# Fitting a nanobody to an acidic, helical surface of PleD

The site considered here, on the response regulator PleD, poses a problem of mixed chemistry. Its helices place acidic side chains right beside leucine, isoleucine and alanine. Covering nonpolar groups is generally favorable, but taking water away from a carboxylate is costly unless another partner replaces it. A binder has to manage both within a small area.

Target sequence: MPSRDDILHAKILVVDDSADNVELMLEILREAGYTDVSSTMLPEQVCPMHRQHCYDLILLDLQMPGLNGFQVMKGLKEIEQGGYLPVLALTAQPSFKIAALEAGARDFISKPFDLLEVHKRIHNMLEVRLL

Starting nanobody sequence: QVQLQESGGGLVQAGGSLRLSCAASGSLSSLNLVGWYRQAPGKQRELVAVIVSRRTNYADSVKGRFTISRDNAKNTVYLQMDSLRPEDTAVYYCNARNLRDDLLDYWGQGTQVTVSS

Residues are numbered sequentially along each chain, not by an antibody convention. All structures and outcomes here are computed, and none has been checked by experiment.

In the starting model, the binder's CDR2 loop lies against target E23, L24, E27, I28 and E31, while its CDR3 loop reaches target A32, L116 and H119. Binder L33, L47 and V50 gather around target L115, and binder R45, R55 and K63 form salt bridges with target D114, E23 and D20, respectively. Each mutant is made from the best design so far and compared with it.

## 1. Position 100

For R to T at position 100, the predicted call is far worse. Binder R100 hydrogen bonds to the backbone of target R30 and E31, rests against A32, and bonds through its own backbone to target R4. The mutant cannot be placed reliably on the target. Arginine may help anchor this particular design, or threonine may suit the loop poorly. The starting design is kept.

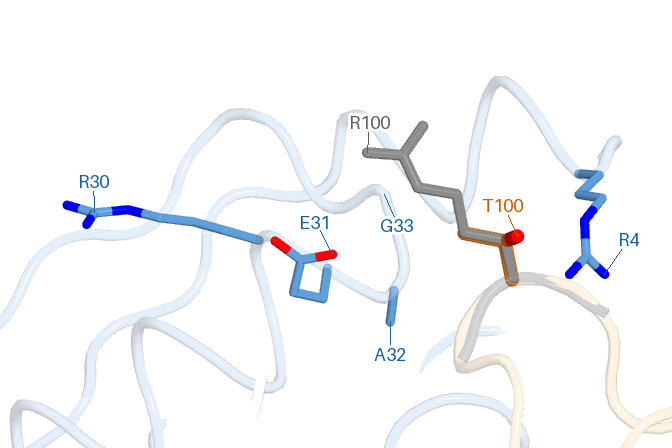
R to T at position 100 near target R4, R30, E31 and A32, with the old side chain gray, the new one orange and target residues blue. Here and below, any dashes link polar atoms that lie close in one sampled model; only those that persist from model to model count as bonds in the text.

## 2. Positions 53, 99 and 100

With S to D at position 53, L to K at position 99 and R to N at position 100, the binder is predicted to be far looser. Binder S53 originally hydrogen bonds to target E27, and binder L99 nestles against target I28, E31 and A32. No dependable complex emerges for the mutant. Aspartate among glutamates and lysine in a partly nonpolar site are both plausible liabilities, but neither can be separated from the loss of arginine.

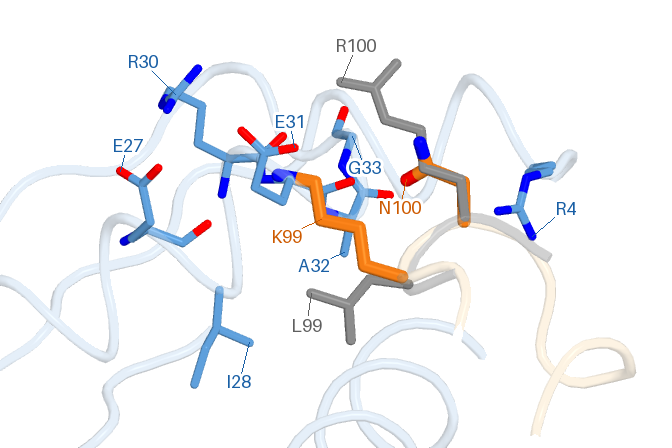
L to K at position 99 and R to N at position 100, overlaid on the earlier pose near target I28, E31 and A32.

## 3. Positions 32, 53 and 99

Introduce N to Y at position 32, S to Y at position 53 and L to E at position 99, and what you get is a steep decline in predicted binding. Binder N32 hydrogen bonds to both the side chain and backbone of target E31, which binder S53 and L99 also touch. The mutant's placement is uncertain. The rings may crowd that glutamate, and the added acid may repel it.

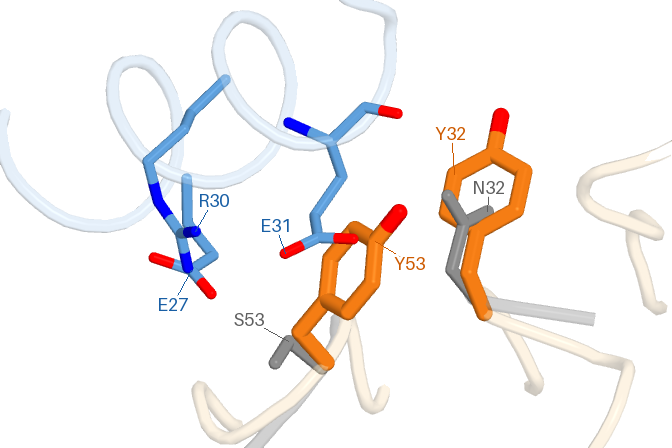
S to Y at position 53 and N to Y at position 32, overlaid on the earlier pose near target E27, R30 and E31.

## 4. Positions 57 and 105

As far as predicted binding goes, N to F at position 57 with D to N at position 105 is beneficial. Binder N57 touches only target L24, whereas F57 spreads across E23, L24 and E27. Binder residue 105 grazes target L116 before and after, and binder N32 loses its packing against target E31.

Glutamate has a nonpolar stem beneath its charged tip, so a ring can plausibly cover these stems along with the leucine. Removing a negative charge at position 105 may also help against an acidic target. Both substitutions are carried forward.

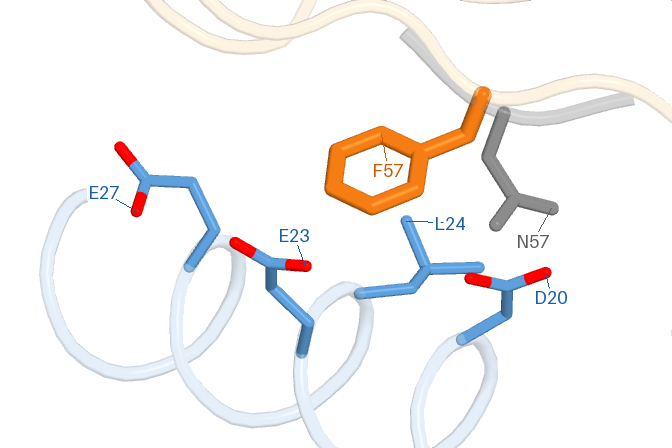
N to F at position 57 beside target D20, E23, L24 and E27.

## 5. Positions 97 and 99

For R to P at position 97 with L to I at position 99, the predicted call is worse. Binder R97 lies against target L116, while P97 meets L115 instead. Binder I99 touches target E31, A32 and H119, but lacks leucine's contact with I28 and its backbone hydrogen bond to H119. Elsewhere, binder N32 loses its bond to the backbone of target E31, although binder R55 gains a salt bridge to target E27. Proline and the beta-branched isoleucine both restrict a backbone, so either could distort CDR3.

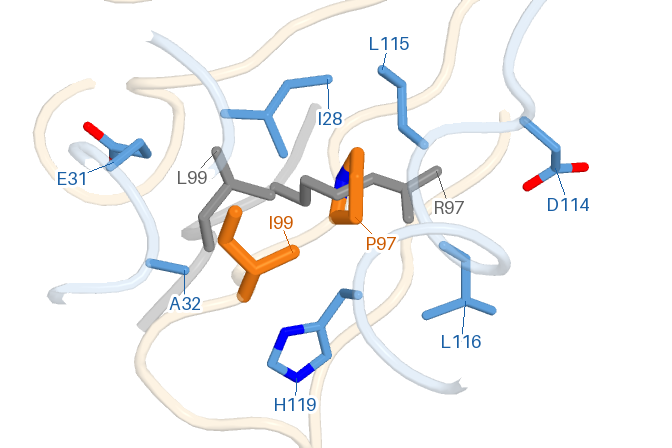
L to I at position 99 and R to P at position 97 near target I28, E31, L115, L116 and H119.

## 6. Positions 33 and 52

With L to S at position 33 and V to P at position 52, binding is expected to be much looser than in the best design so far. Binder L33 covers target L115, and binder V52 sits among target E27, I28 and E31. The mutant has no trustworthy bound arrangement. Serine gives up nonpolar surface and proline removes a backbone hydrogen bond donor, and either could be responsible.

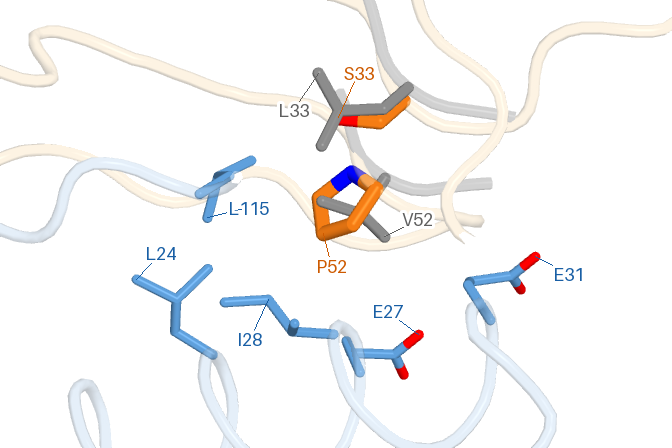
V to P at position 52 and L to S at position 33 near target E27, I28, E31 and L115.

## 7. Position 53

Introduce S to G at position 53 and what you get is an improvement in predicted binding. Binder S53 leans on target E31, whereas G53 only skims E27 and E31. Binder N32, Y37 and E46 gain packing against target E31, L116 and F113, respectively, while binder L33 and V50 leave target L115. Since glycine itself adds no contact, the benefit probably comes from extra room or backbone freedom that lets the interface resettle. The substitution is carried forward.

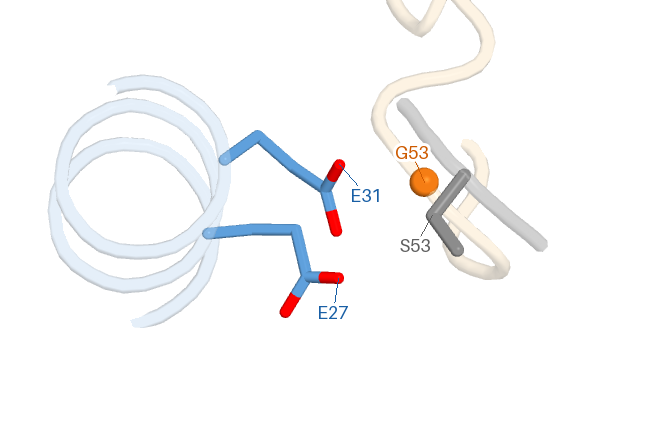
S to G at position 53 beside target E27 and E31.

## 8. Positions 95 and 99

For modelled binding, N to S at position 95 with L to P at position 99 is severely detrimental. Binder N95 has no lasting contact with the target, but binder L99 covers target I28, E31 and A32. The mutant finds no convincing position. Proline's shorter reach and rigid backbone make it the likelier cause, though it is not tested alone.

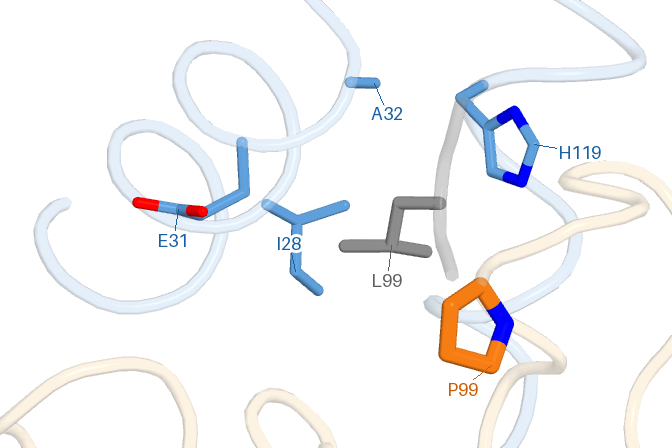
L to P at position 99, overlaid on the earlier pose near target I28, E31, A32 and H119.

## 9. Positions 32 and 55

For N to Y at position 32 with R to Y at position 55, the predicted call is far worse. Binder N32 hydrogen bonds to target E31, and binder R55 pairs with target E23 while lying along E27. The mutant complex is too uncertain to interpret. Tyrosine offers neither asparagine's compactness nor arginine's charge, so these acids may lose well-matched partners.

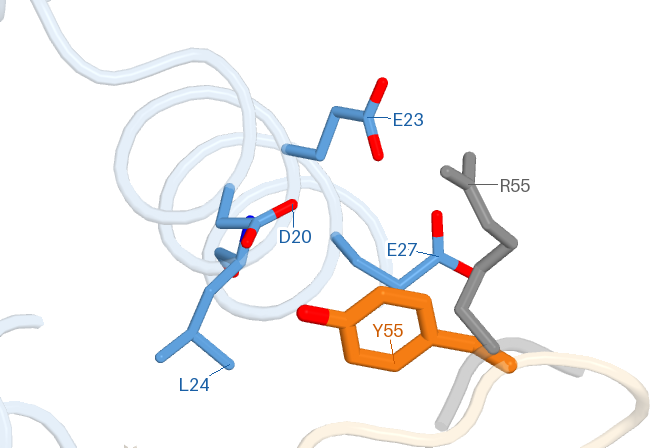
R to Y at position 55, overlaid on the earlier pose near target D20, E23, L24 and E27.

## 10. Positions 31 and 102

With L to F at position 31 and D to F at position 102, predicted binding is on par with the best design so far. Binder residue 31 makes no consistent contact in either form. Binder D102 touches target K120, and F102 extends to H119 and H123 as well. Elsewhere, binder L33 and N105 gain contacts while Y37 and E46 lose theirs, so the changes may cancel. Neither substitution is kept.

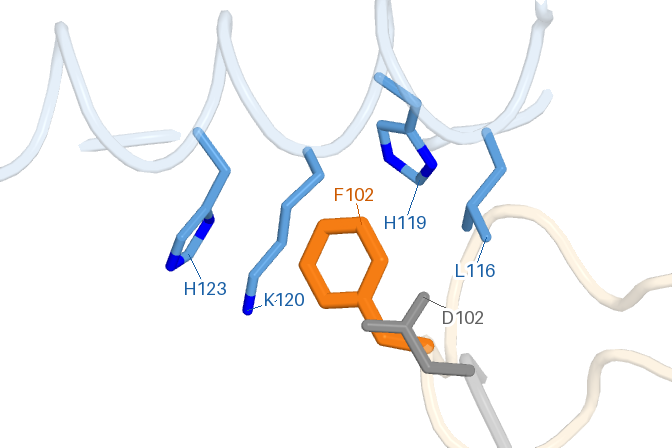
D to F at position 102 beside target L116, H119, K120 and H123.

## 11. Positions 32, 52 and 57

Introduce N to S at position 32, V to I at position 52 and F to D at position 57, and predicted binding declines sharply. Binder S32 still touches target E31 but makes no hydrogen bonds to it, while binder I52 keeps valine's partners. Binder D57 retains only target L24, and the salt bridge from binder K63 to target D20 disappears. Lost hydrogen bonds and a new carboxylate near target E23 and E27 are both reasonable explanations.

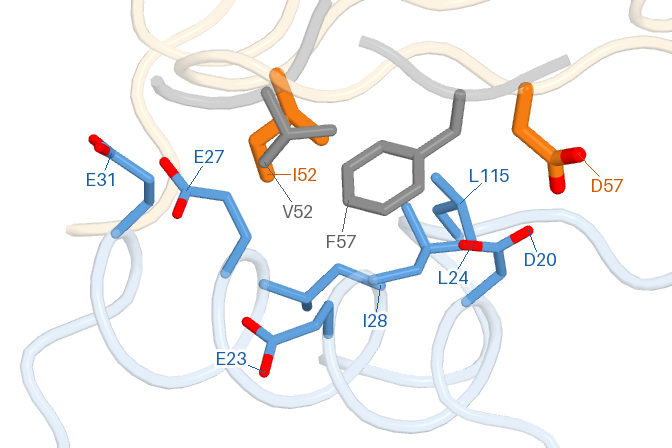
V to I at position 52 and F to D at position 57 near target E23, L24, E27, I28 and E31.

## 12. Positions 55, 57 and 100

As far as computed binding goes, combining R to Y at position 55, F to D at position 57 and R to E at position 100 is highly detrimental. The original residues supply the salt bridge to target E23, the ring over L24 and hydrogen bonds to the R30 and E31 backbone. No reliable placement remains. Removing positive charges while adding negative ones probably sets up repulsion along this acidic helix.

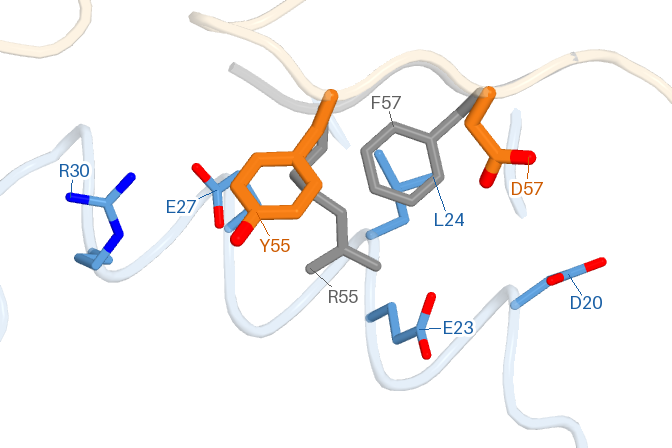
F to D at position 57 and R to Y at position 55, overlaid on the earlier pose near target D20, E23, L24 and E27.

## 13. Positions 97, 101 and 102

For R to Y at position 97, D to N at position 101 and D to M at position 102, the predicted call is better. Binder R97 by now only brushes target L116, whereas Y97 lies against L116 and H119 and hydrogen bonds to the histidine. Binder M102 adds target H119 and H123 to aspartate's contact with K120. Binder residue 101 has no regular partner before or after. Binder L33, L47 and V50 return to target L115, while binder N32, Y37 and E46 lose some packing.

Phenylalanine at position 102 reaches the same residues without a gain in mutant 10, which hints that the tyrosine matters, though no mutant isolates it. All three substitutions are carried forward.

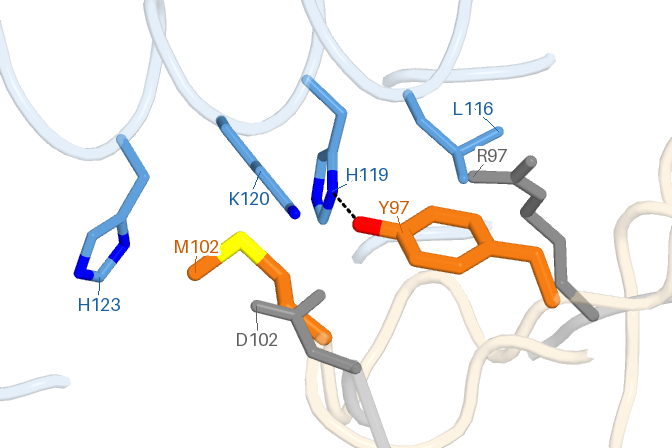
D to M at position 102 and R to Y at position 97 beside target L116, H119, K120 and H123.

## 14. Position 100

With R to V at position 100, the binder is expected to hold about as well as the best design so far. Binder V100 loses arginine's hydrogen bond to the backbone of target E31, but keeps the contact with A32 and its own backbone bond to R4. Threonine, of similar shape, fares far worse in mutant 1. The revised interface may depend less on arginine, or the less polar valine may fit better. Arginine stays.

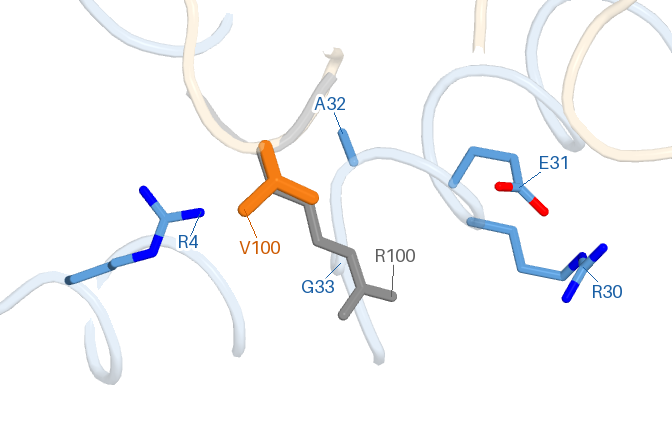
R to V at position 100 near target R4, R30, E31 and A32.

## 15. Position 95

Introduce N to L at position 95 and what you get is no clear shift in predicted binding. Binder N95 has only a glancing contact with target L116, and L95 has no persistent one. Binder Y37 gains a hydrogen bond to the backbone of target L115, without evident benefit. Position 95 appears peripheral, and asparagine is retained.

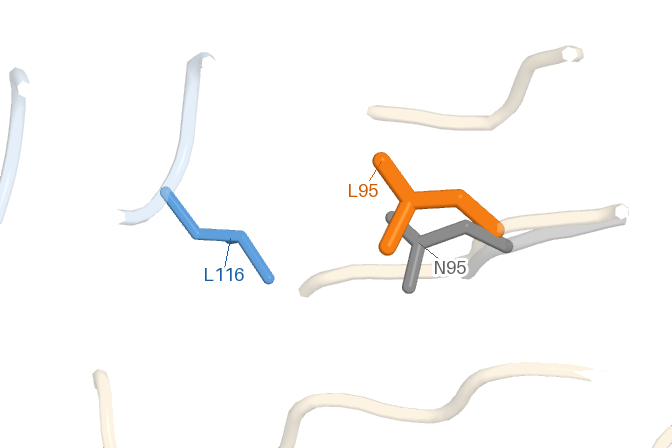
N to L at position 95 near target L116.

## 16. Positions 53, 100 and 105

For predicted binding, combining G to L at position 53, R to M at position 100 and N to S at position 105 is detrimental. Binder L53 presses against target E31, which glycine hardly reaches, and binder N32 loses its hydrogen bonds to that glutamate. The backbone bond from binder L99 to target H119 also goes. Binder M100 keeps the same contacts as the tolerated valine, and residue 105 still only grazes target L116. Crowding by leucine is therefore a likely, though unproven, cause.

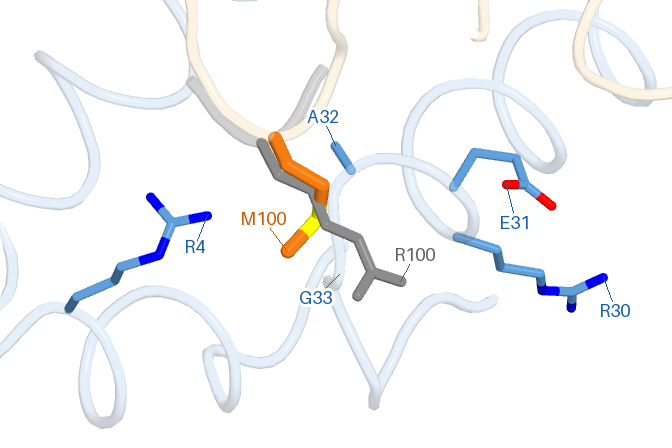
R to M at position 100 near target R4, R30, E31 and A32.

## 17. Positions 28 and 34

For L to I at position 28 with V to L at position 34, the predicted call is no appreciable difference. Neither binder position engages the target consistently, before or after. These conservative substitutions seem to leave the binding surface undisturbed, and they are not kept.

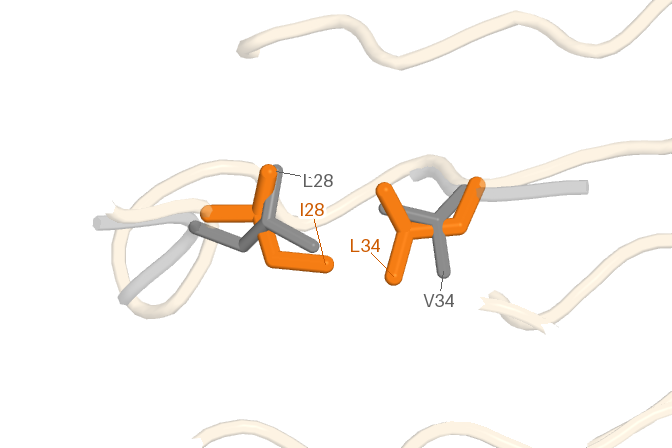
L to I at position 28 and V to L at position 34, with no target residue close enough to draw.

## 18. Position 52

With V to R at position 52, the binder is predicted to be far looser. Binder V52 fits against target I28, between E27 and E31, and the mutant yields no credible complex. The flanking acids might seem to invite arginine, but the space between them probably suits a compact nonpolar group better than a long, charged one.

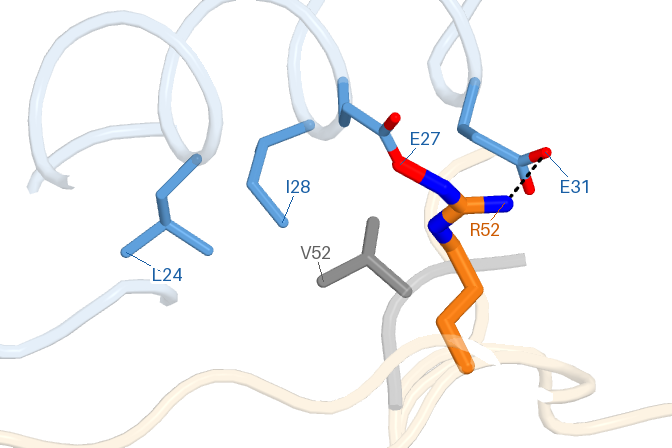
V to R at position 52 near target L24, E27, I28 and E31.

## The resulting design

The best design overall is mutant 13. It carries S to G at position 53, N to F at position 57, R to Y at position 97, D to N at positions 101 and 105, and D to M at position 102. It is predicted to bind far better than the starting nanobody, although confidence in its modelled interface is only moderate.

Final sequence: QVQLQESGGGLVQAGGSLRLSCAASGSLSSLNLVGWYRQAPGKQRELVAVIVGRRTFYADSVKGRFTISRDNAKNTVYLQMDSLRPEDTAVYYCNAYNLRNMLLNYWGQGTQVTVSS

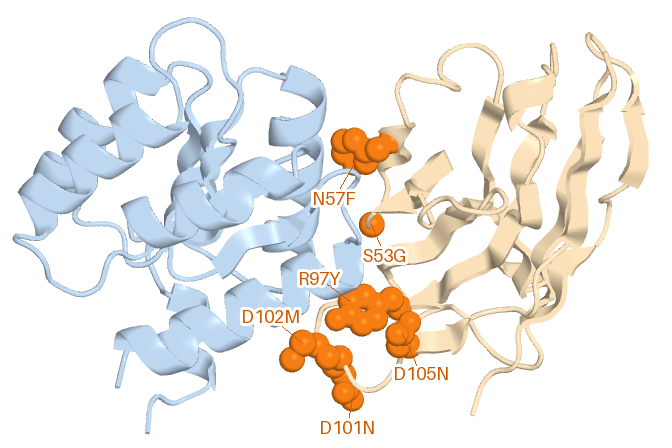
The whole final complex, with the target pale blue, the binder pale orange and side chains that differ from the start shown as orange spheres.

## What this target wants from a binder

Along the target's acidic helix, the predictions favor nonpolar cover with polar partners beside it. Binder F57 lies over target L24 and the neighboring glutamates, while the compact V52 and the longer L99 meet target I28. A small amide at binder position 32 hydrogen bonds to target E31, and positive side chains at binder positions 55 and 63 pair with target E23 and D20. Glycine is favored at position 53, the only gain traced to a single substitution.

On the other side of the site, the predictions favor aliphatic residues at binder positions 33, 47 and 50 around target L115, and the combination of binder Y97 and M102 along target L116, H119, K120 and H123. In that setting, binder position 100 accepts valine as well as arginine, and positions 28, 34 and 95 tolerate the substitutions tried alone or as a conservative pair.

The predictions argue directly against arginine at position 52 and, in the starting design, threonine at position 100. Less directly, through combined mutants, they argue against new acids facing the target's glutamates, bulky residues at positions 32 and 53, proline at positions 52, 97 and 99, and replacing binder N32, R55 or L99.